Mutating a minibinder against molybdenum cofactor biosynthesis protein B

The site on this protein, from an Acidobacteriota bacterium, poses a problem of mixed chemistry. Leucine, proline and alanine offer patches of nonpolar surface among charged and polar side chains, so a binder has to cover those patches without burying a polar group that has no partner. The binder here is a helical miniprotein of 91 residues. All structures are models, and every gain, loss or lack of change is a computed estimate, not a measurement.

Target sequence: MDRGPRVRAAIITVSDSCAAGAKQDLTGPALARLLSENGWEIVATSVIPDEIEAIRSNVKEQVAESVRLIVLTGGTGISPRDVTPEAIRPMLDKEVPGLGELMRLRGLEQTEKAALSRSLAGCIEASLIFCLPGSTSGATQSLAAVLDLLPHAIDLLEGKTGH

Starting binder sequence: HYEEEEILEALLQILQQMLAYFQEIIAHGGHGISYKEFLAFDELFEEIEEIIEYYKKKFAKHGGHEGEEELEEVEELLRKVQKALVQALHQ

Predicted complex (target, then binder):
Amino acid sequence: MDRGPRVRAAIITVSDSCAAGAKQDLTGPALARLLSENGWEIVATSVIPDEIEAIRSNVKEQVAESVRLIVLTGGTGISPRDVTPEAIRPMLDKEVPGLGELMRLRGLEQTEKAALSRSLAGCIEASLIFCLPGSTSGATQSLAAVLDLLPHAIDLLEGKTGH
Amino acid sequence: HYEEEEILEALLQILQQMLAYFQEIIAHGGHGISYKEFLAFDELFEEIEEIIEYYKKKFAKHGGHEGEEELEEVEELLRKVQKALVQALHQ
């Protein structure tokens, strides 16, 4: 692993119950631990309700601060309150469907319920955006499935060559 | 009826043991909770939350059930335990 400057990441937990204080967020901390152990600097964590404008506002803020990896967890299922893909997809410069496919494929090795996930990934400017399942196991398995690709993906977004 | 009390009491006991365990880790610094252990505890909490939701629905139908207070204690303790787990992970 190259020991250059740590790349900055942010984690956004999308959960009405966690935002209201009715439930303890365990997924955000688990993702933060996974990323920090793999060389990422966690510069922001937040817990927000399942609201399109809250989601968009938070992501815009992190993109504006040049955070290169923005990981959302929650709101990717098919329940009426699940709106994370609807909030994020219109904001993307490019969607990267293969990342979403890889995450679901790895989830299917554990549970058929992964087929119901609308997890996705894409980019806004030089920031890589991931929308992960809300369960701790689903989110961490999804992120782990793509972790090794992230440095190369960020280099591509920056237009770097000779990696 | 008394089976419900036994189940809720068992949950309180398990959660109290987990809290003590995490508090020892937090207090003494050690190695902290491994990522694998964190995920295992999270799975157990999901099972406990399902039990809590089951009894919430059951007691809502009967209103004023004595077990509602104990269920609230279980829920409050669960949140304390979860918060302690997060703190122990950051060791």

The target presents a loop from G21 to D25, a helical stretch carrying L26, P29, A30, R33 and E37, and a neighbouring segment with S135, T136, S137 and T140. In the starting model, the binder's second helix sets Y35, F38, D42 and F45 against this surface, while its E49 forms a salt bridge with target K23. Its third helix contributes Q82, V86 and L89, and the backbones of binder I33 and L89 hydrogen bond to target R33. Each mutant is built on the current lead and compared with it, beginning with the starting design.

The first mutant changes V to T at position 86, and the modelled interface deteriorates sharply. In the lead, this third-helix valine rests against target P29. With threonine, the binder cannot be placed on the target with confidence, so there are no new contacts to read. The two side chains are nearly the same shape, which suggests that the trouble lies in putting a hydroxyl where a methyl meets the proline ring. The valine stays.

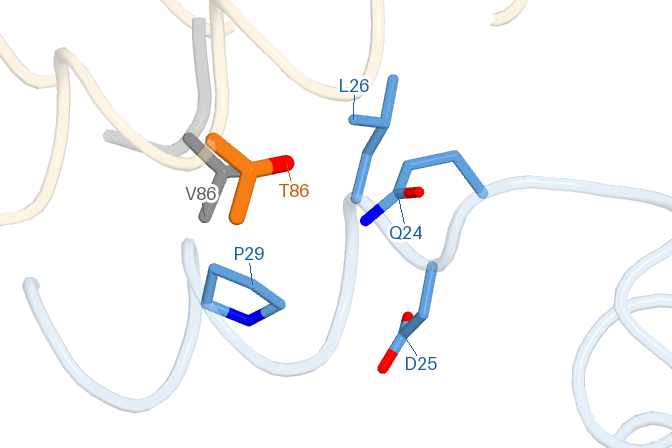
V to T at position 86 near target Q24, D25, L26 and P29, with the old side chain in gray, the new one in orange and target residues in blue. Only one of the repeated predictions is pictured each time, with dashes for its possible hydrogen bonds; the text goes by what most predictions agree on, which may be fewer bonds.

With Q to T at position 82, the predicted effect is positive. Both side chains lie against target Q24 and L26 from the third helix, so the differences appear around them. Binder L85 now reaches L26 and V86 adds Q24, while Y35 loses target T140 and F45 loses L26. Removing the long, polar glutamine may let this helix settle more closely on the target. T82 is carried forward.

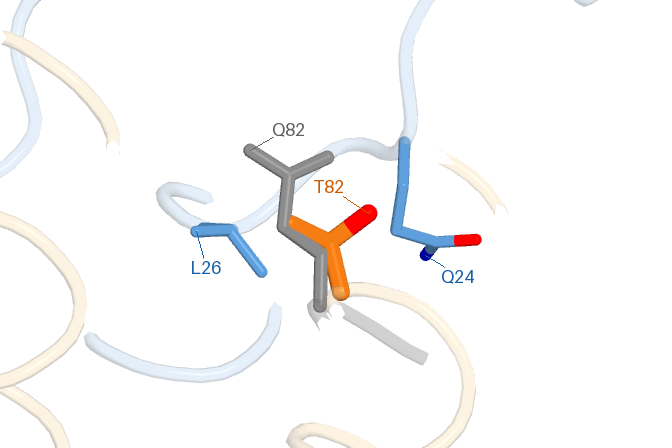
Q to T at position 82, shown with target Q24 and L26.

Changing Y to M at position 35 improves the modelled interface. Methionine keeps the contacts that tyrosine makes from the second helix with target A30 and R33. One turn along, binder L39 gains target T136, although binder R79 lets go of target A22. A slim, flexible side chain probably fits beside the alanine and the arginine's hydrocarbon stem more easily than a rigid ring. The current lead now holds M35 and T82.

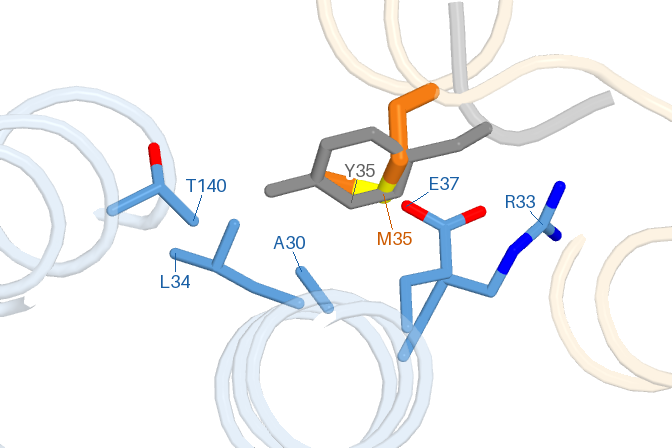
Y to M at position 35, shown with target A30, R33, L34, E37 and T140.

For V to N at position 86, the predicted effect is strongly negative. Valine sits against target Q24 and P29. Asparagine keeps P29, drops Q24 and hydrogen bonds to the backbone of target D25, while binder H90 gains both packing and a backbone hydrogen bond with P29. These additions do not rescue the mutant. As with threonine, the likely cost is a polar group in a spot suited to hydrocarbon, and the mutation is dropped.

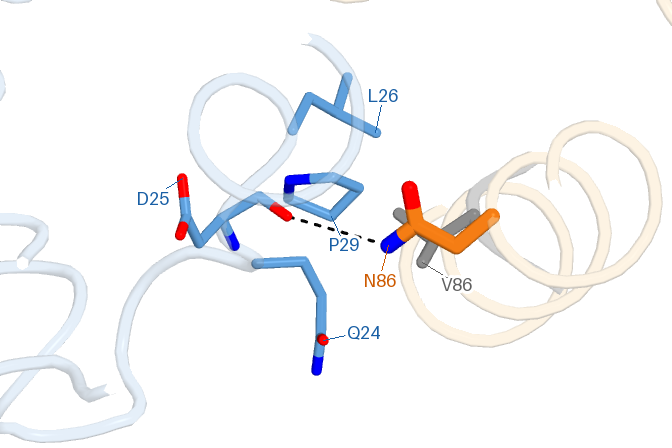
V to N at position 86, shown with target Q24, D25, L26 and P29.

Mutating I to T at position 14 leaves the modelled interface about as good as before. Neither residue, on the first helix, makes lasting contact with the target. The contact between binder R79 and target A22 returns, with no evident benefit. The lead keeps its isoleucine.

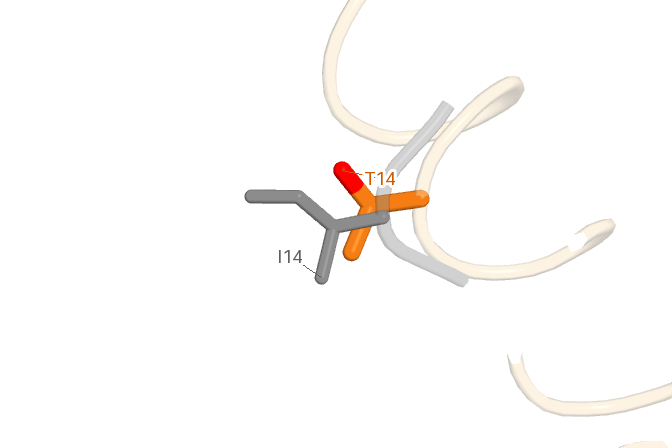
I to T at position 14, with no target residue near enough to draw.

On changing V to F at position 86, the modelled interface deteriorates severely. Valine's fit against target Q24 and P29 gives way to a complex with no reliable arrangement. Phenylalanine is nonpolar, so hydrophobicity alone is not enough, and the ring is presumably too large. Taken together, the substitutions here point to a need for a side chain that is both small and nonpolar. V86 remains.

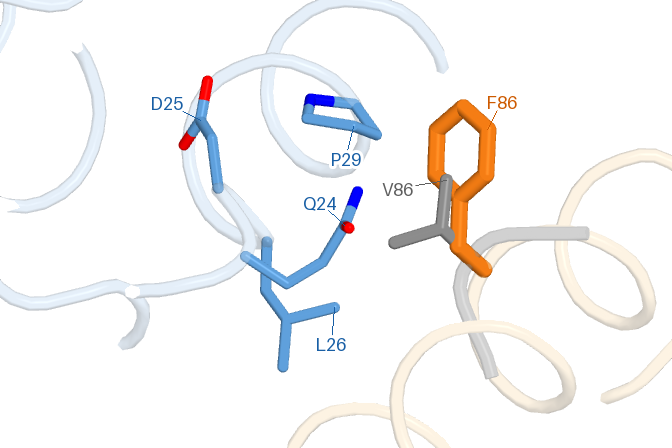
V to F at position 86, shown with target Q24, D25, L26 and P29.

The mutation E to R at position 49 has a negative predicted effect. Glutamate, on the second helix, forms a salt bridge with target K23. Arginine still touches that lysine but brings a positive charge up against it. Binder E46 picks up a salt bridge with K23, apparently without making up for the lost pairing and the added repulsion. The reversal of charge is not kept.

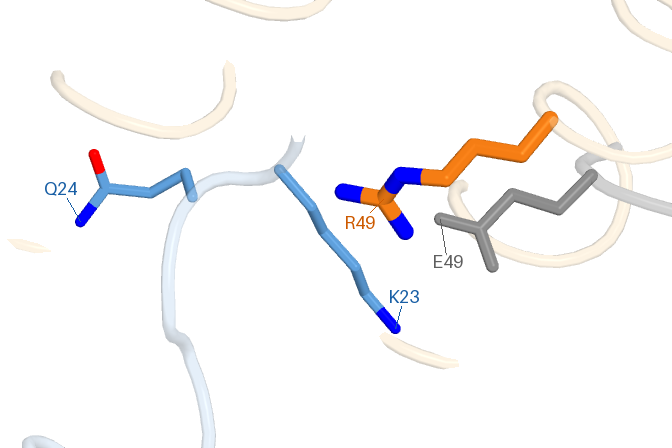
E to R at position 49, shown with target K23 and Q24.

Next is E to A at position 76, for which the predicted effect is neutral. This third-helix position has no persistent target contact with either side chain, so removing the charge costs no interaction across the interface. The current lead is unchanged.

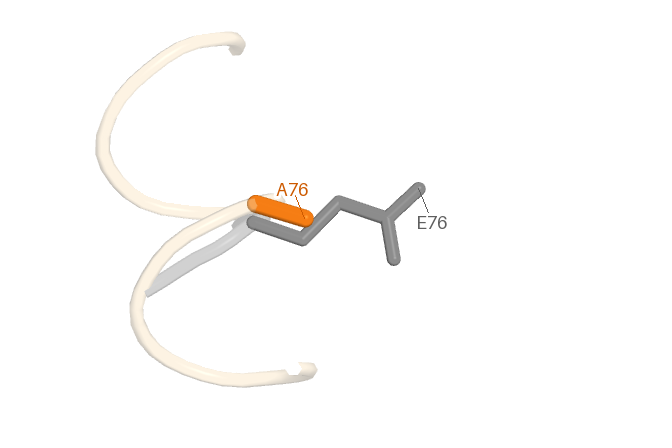
E to A at position 76, with no target residue within drawing range.

With S to A at position 34, the modelled interface holds roughly steady. The serine, in the loop just before the second helix, only grazes target R33, and alanine does the same. The hydroxyl seems to contribute little, but removing it brings no advantage, and S34 stays.

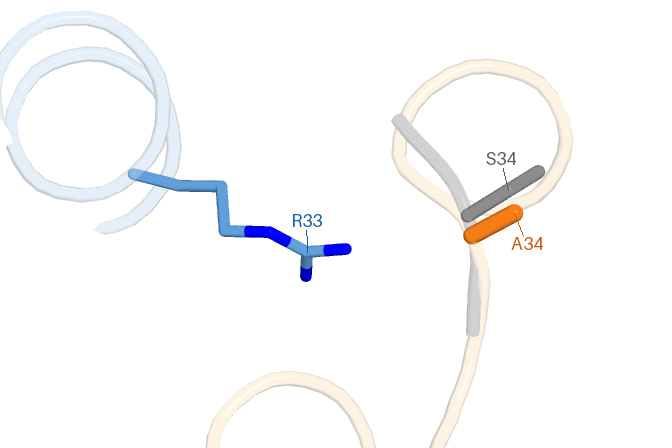
S to A at position 34, shown with target R33.

Replacing L with V at position 39 makes the modelled interface deteriorate substantially. Leucine extends from the second helix to target T136. Valine meets target S137 instead, and binder F38 takes up contact with T136. The shorter side chain probably cannot fill the same space, and its branching next to the backbone also suits a helix less well. The lead retains L39.

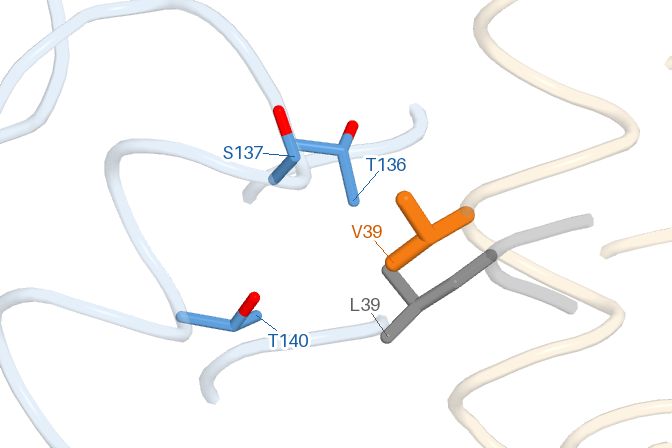
L to V at position 39, shown with target T136, S137 and T140.

For M to W at position 35, the predicted effect is large and negative. Methionine lies against target A30 and R33, whereas the tryptophan mutant yields no trustworthy placement of the binder. Methionine also does better than tyrosine here, so a reasonable inference is that this spot accommodates a flexible chain more readily than a bulky aromatic. M35 is kept.

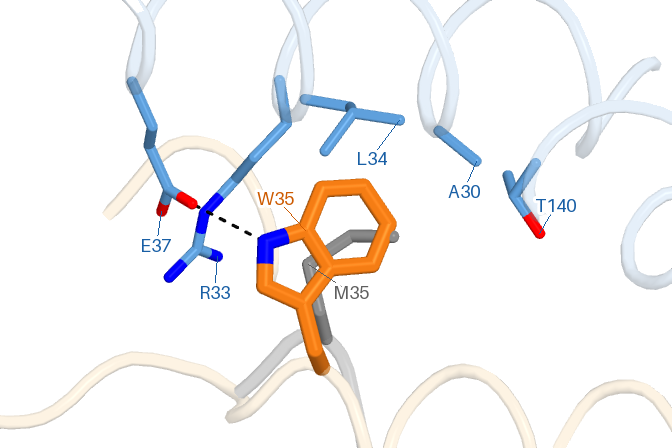
M to W at position 35, shown with target A30, R33, L34, E37 and T140.

Changing T to L at position 82 makes no appreciable difference to the modelled interface. Leucine contacts target Q24 and L26 just as threonine does. Threonine's advantage over glutamine is therefore unlikely to depend on its hydroxyl or strictly on its small size. What threonine and leucine share is a branched side chain with methyl surface and no amide. T82 remains in the lead.

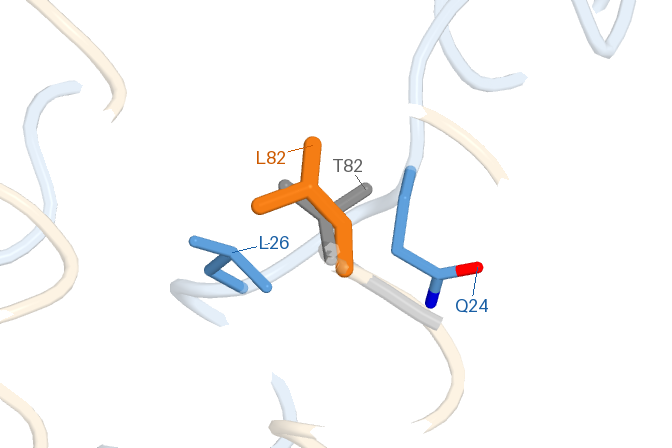
T to L at position 82, shown with target Q24 and L26.

The predicted effect of K to R at position 61 is negligible. The mutation preserves the positive charge at a second-helix position where neither residue engages the target in a sustained way. It is not carried forward.

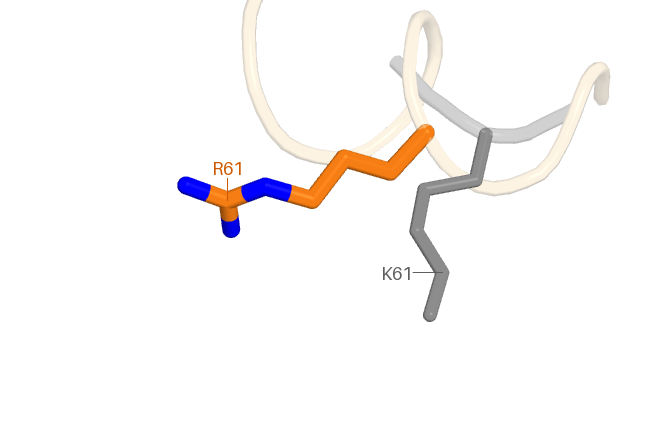
K to R at position 61, with no target residue close enough to show.

When L changes to K at position 44, the modelled interface improves. Neither side chain on this part of the second helix has a stable contact with the target. Binder R79 regains target A22, but that also happens in the neutral mutant at position 14, so the contacts do not explain the gain. An indirect effect on the binder's own surface or helix packing is possible. K44 joins M35 and T82 in the current lead.

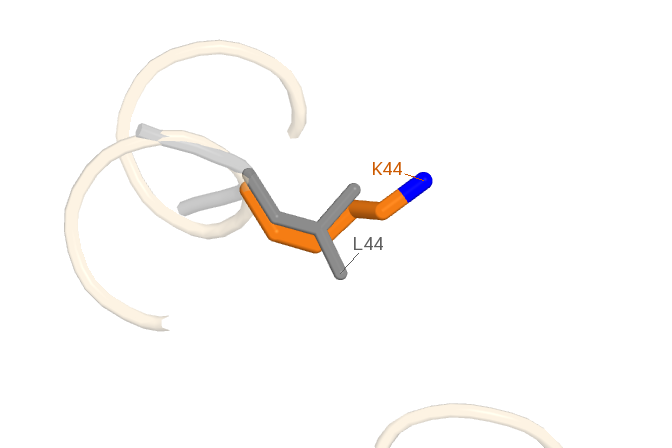
L to K at position 44, with no target residue near enough to draw.

With E to D at position 49, the predicted effect is close to nil. Glutamate both lies against target K23 and forms a salt bridge with it, and the shorter aspartate keeps only the bridge. Set beside the arginine mutant, this suggests that negative charge matters more here than length. The lead keeps E49.

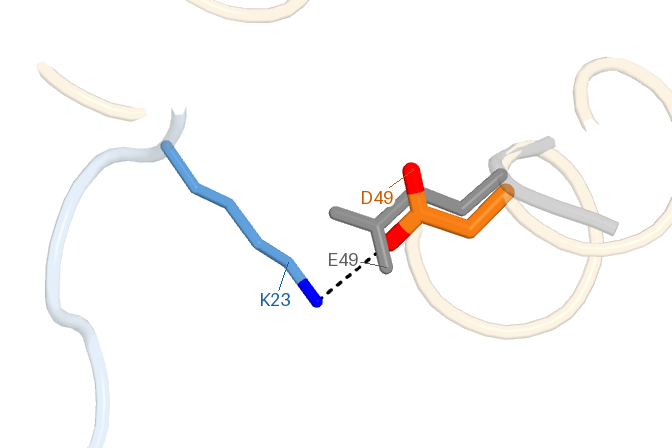
E to D at position 49, shown with target K23.

The mutation L to V at position 39 is now made on the lead containing K44, and the modelled interface deteriorates heavily. Position 39 again trades target T136 for S137, with binder F38 moving onto T136. Binder I33 recovers its backbone hydrogen bond to target R33 and F45 its contact with target L26, while R79 loses target A22. The same penalty in both backgrounds supports the idea that leucine's reach or shape matters. L39 stays.

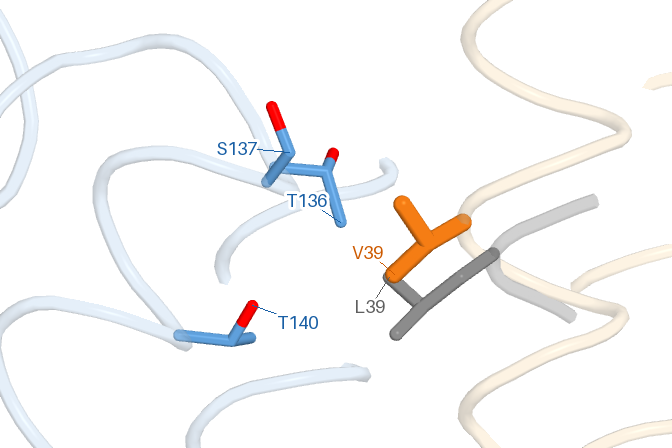
L to V at position 39, shown with target T136, S137 and T140.

Mutating M to L at position 18 leaves the modelled interface essentially level with the lead's. This is a conservative exchange on the first helix, with no regular target contact before or after. The methionine is retained.

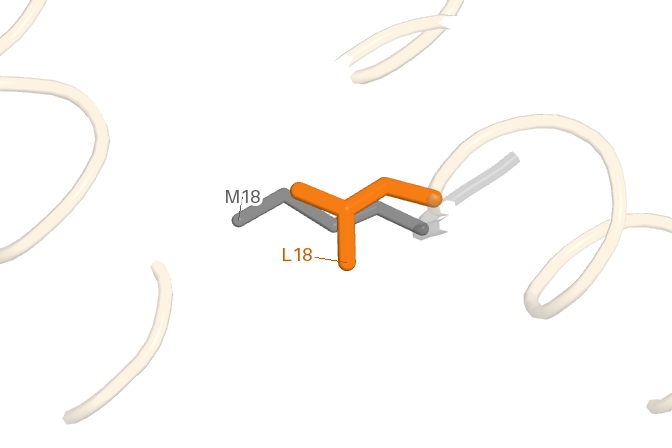
M to L at position 18, with no target residue within drawing range.

The best design overall carries Y to M at position 35, L to K at position 44 and Q to T at position 82. Its interface is predicted with confidence and is far better in the models than that of the starting design.

Final binder sequence: HYEEEEILEALLQILQQMLAYFQEIIAHGGHGISMKEFLAFDEKFEEIEEIIEYYKKKFAKHGGHEGEEELEEVEELLRKVTKALVQALHQ

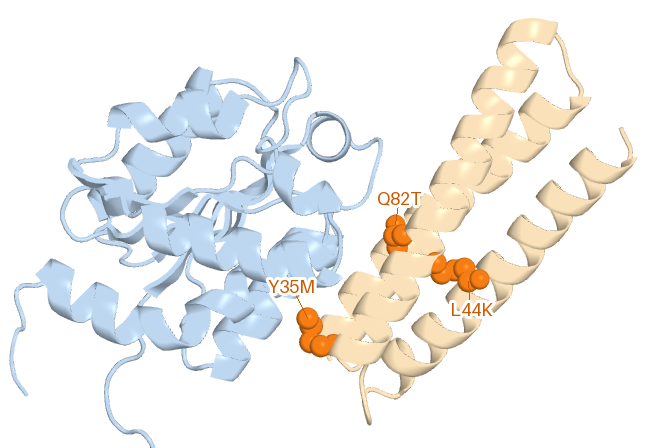
The final complex, with the target in pale blue, the binder in pale orange and the side chains that differ from the start as orange spheres.

For this target, the predictions favor a largely nonpolar face spread over the binder's second and third helices. On the second helix, that means a flexible methionine at 35 against target A30 and R33, and leucine at 39 reaching target T136. On the third, it means threonine or leucine at 82 against target Q24 and L26, and a small nonpolar valine at 86 against Q24 and P29. At the edge, position 49 should be acidic, either glutamate or aspartate, to pair with target K23. Lysine is favored over leucine at 44, for reasons that remain unclear.

Other binder residues support the final interface but are never mutated, so their preferences are untested. F38 covers target L26 and A30, D42 touches L26 and hydrogen bonds to T136, R79 meets A22, L85 meets L26, and L89 lies against P29 and R33 with a backbone hydrogen bond to the latter.

The predictions disfavor polar or bulky residues at binder position 86, aromatics at 35 (tryptophan above all), valine at 39, glutamine at 82 and a positive charge facing target K23. The substitutions tried at binder positions 14, 18, 34, 61 and 76 make little computed difference.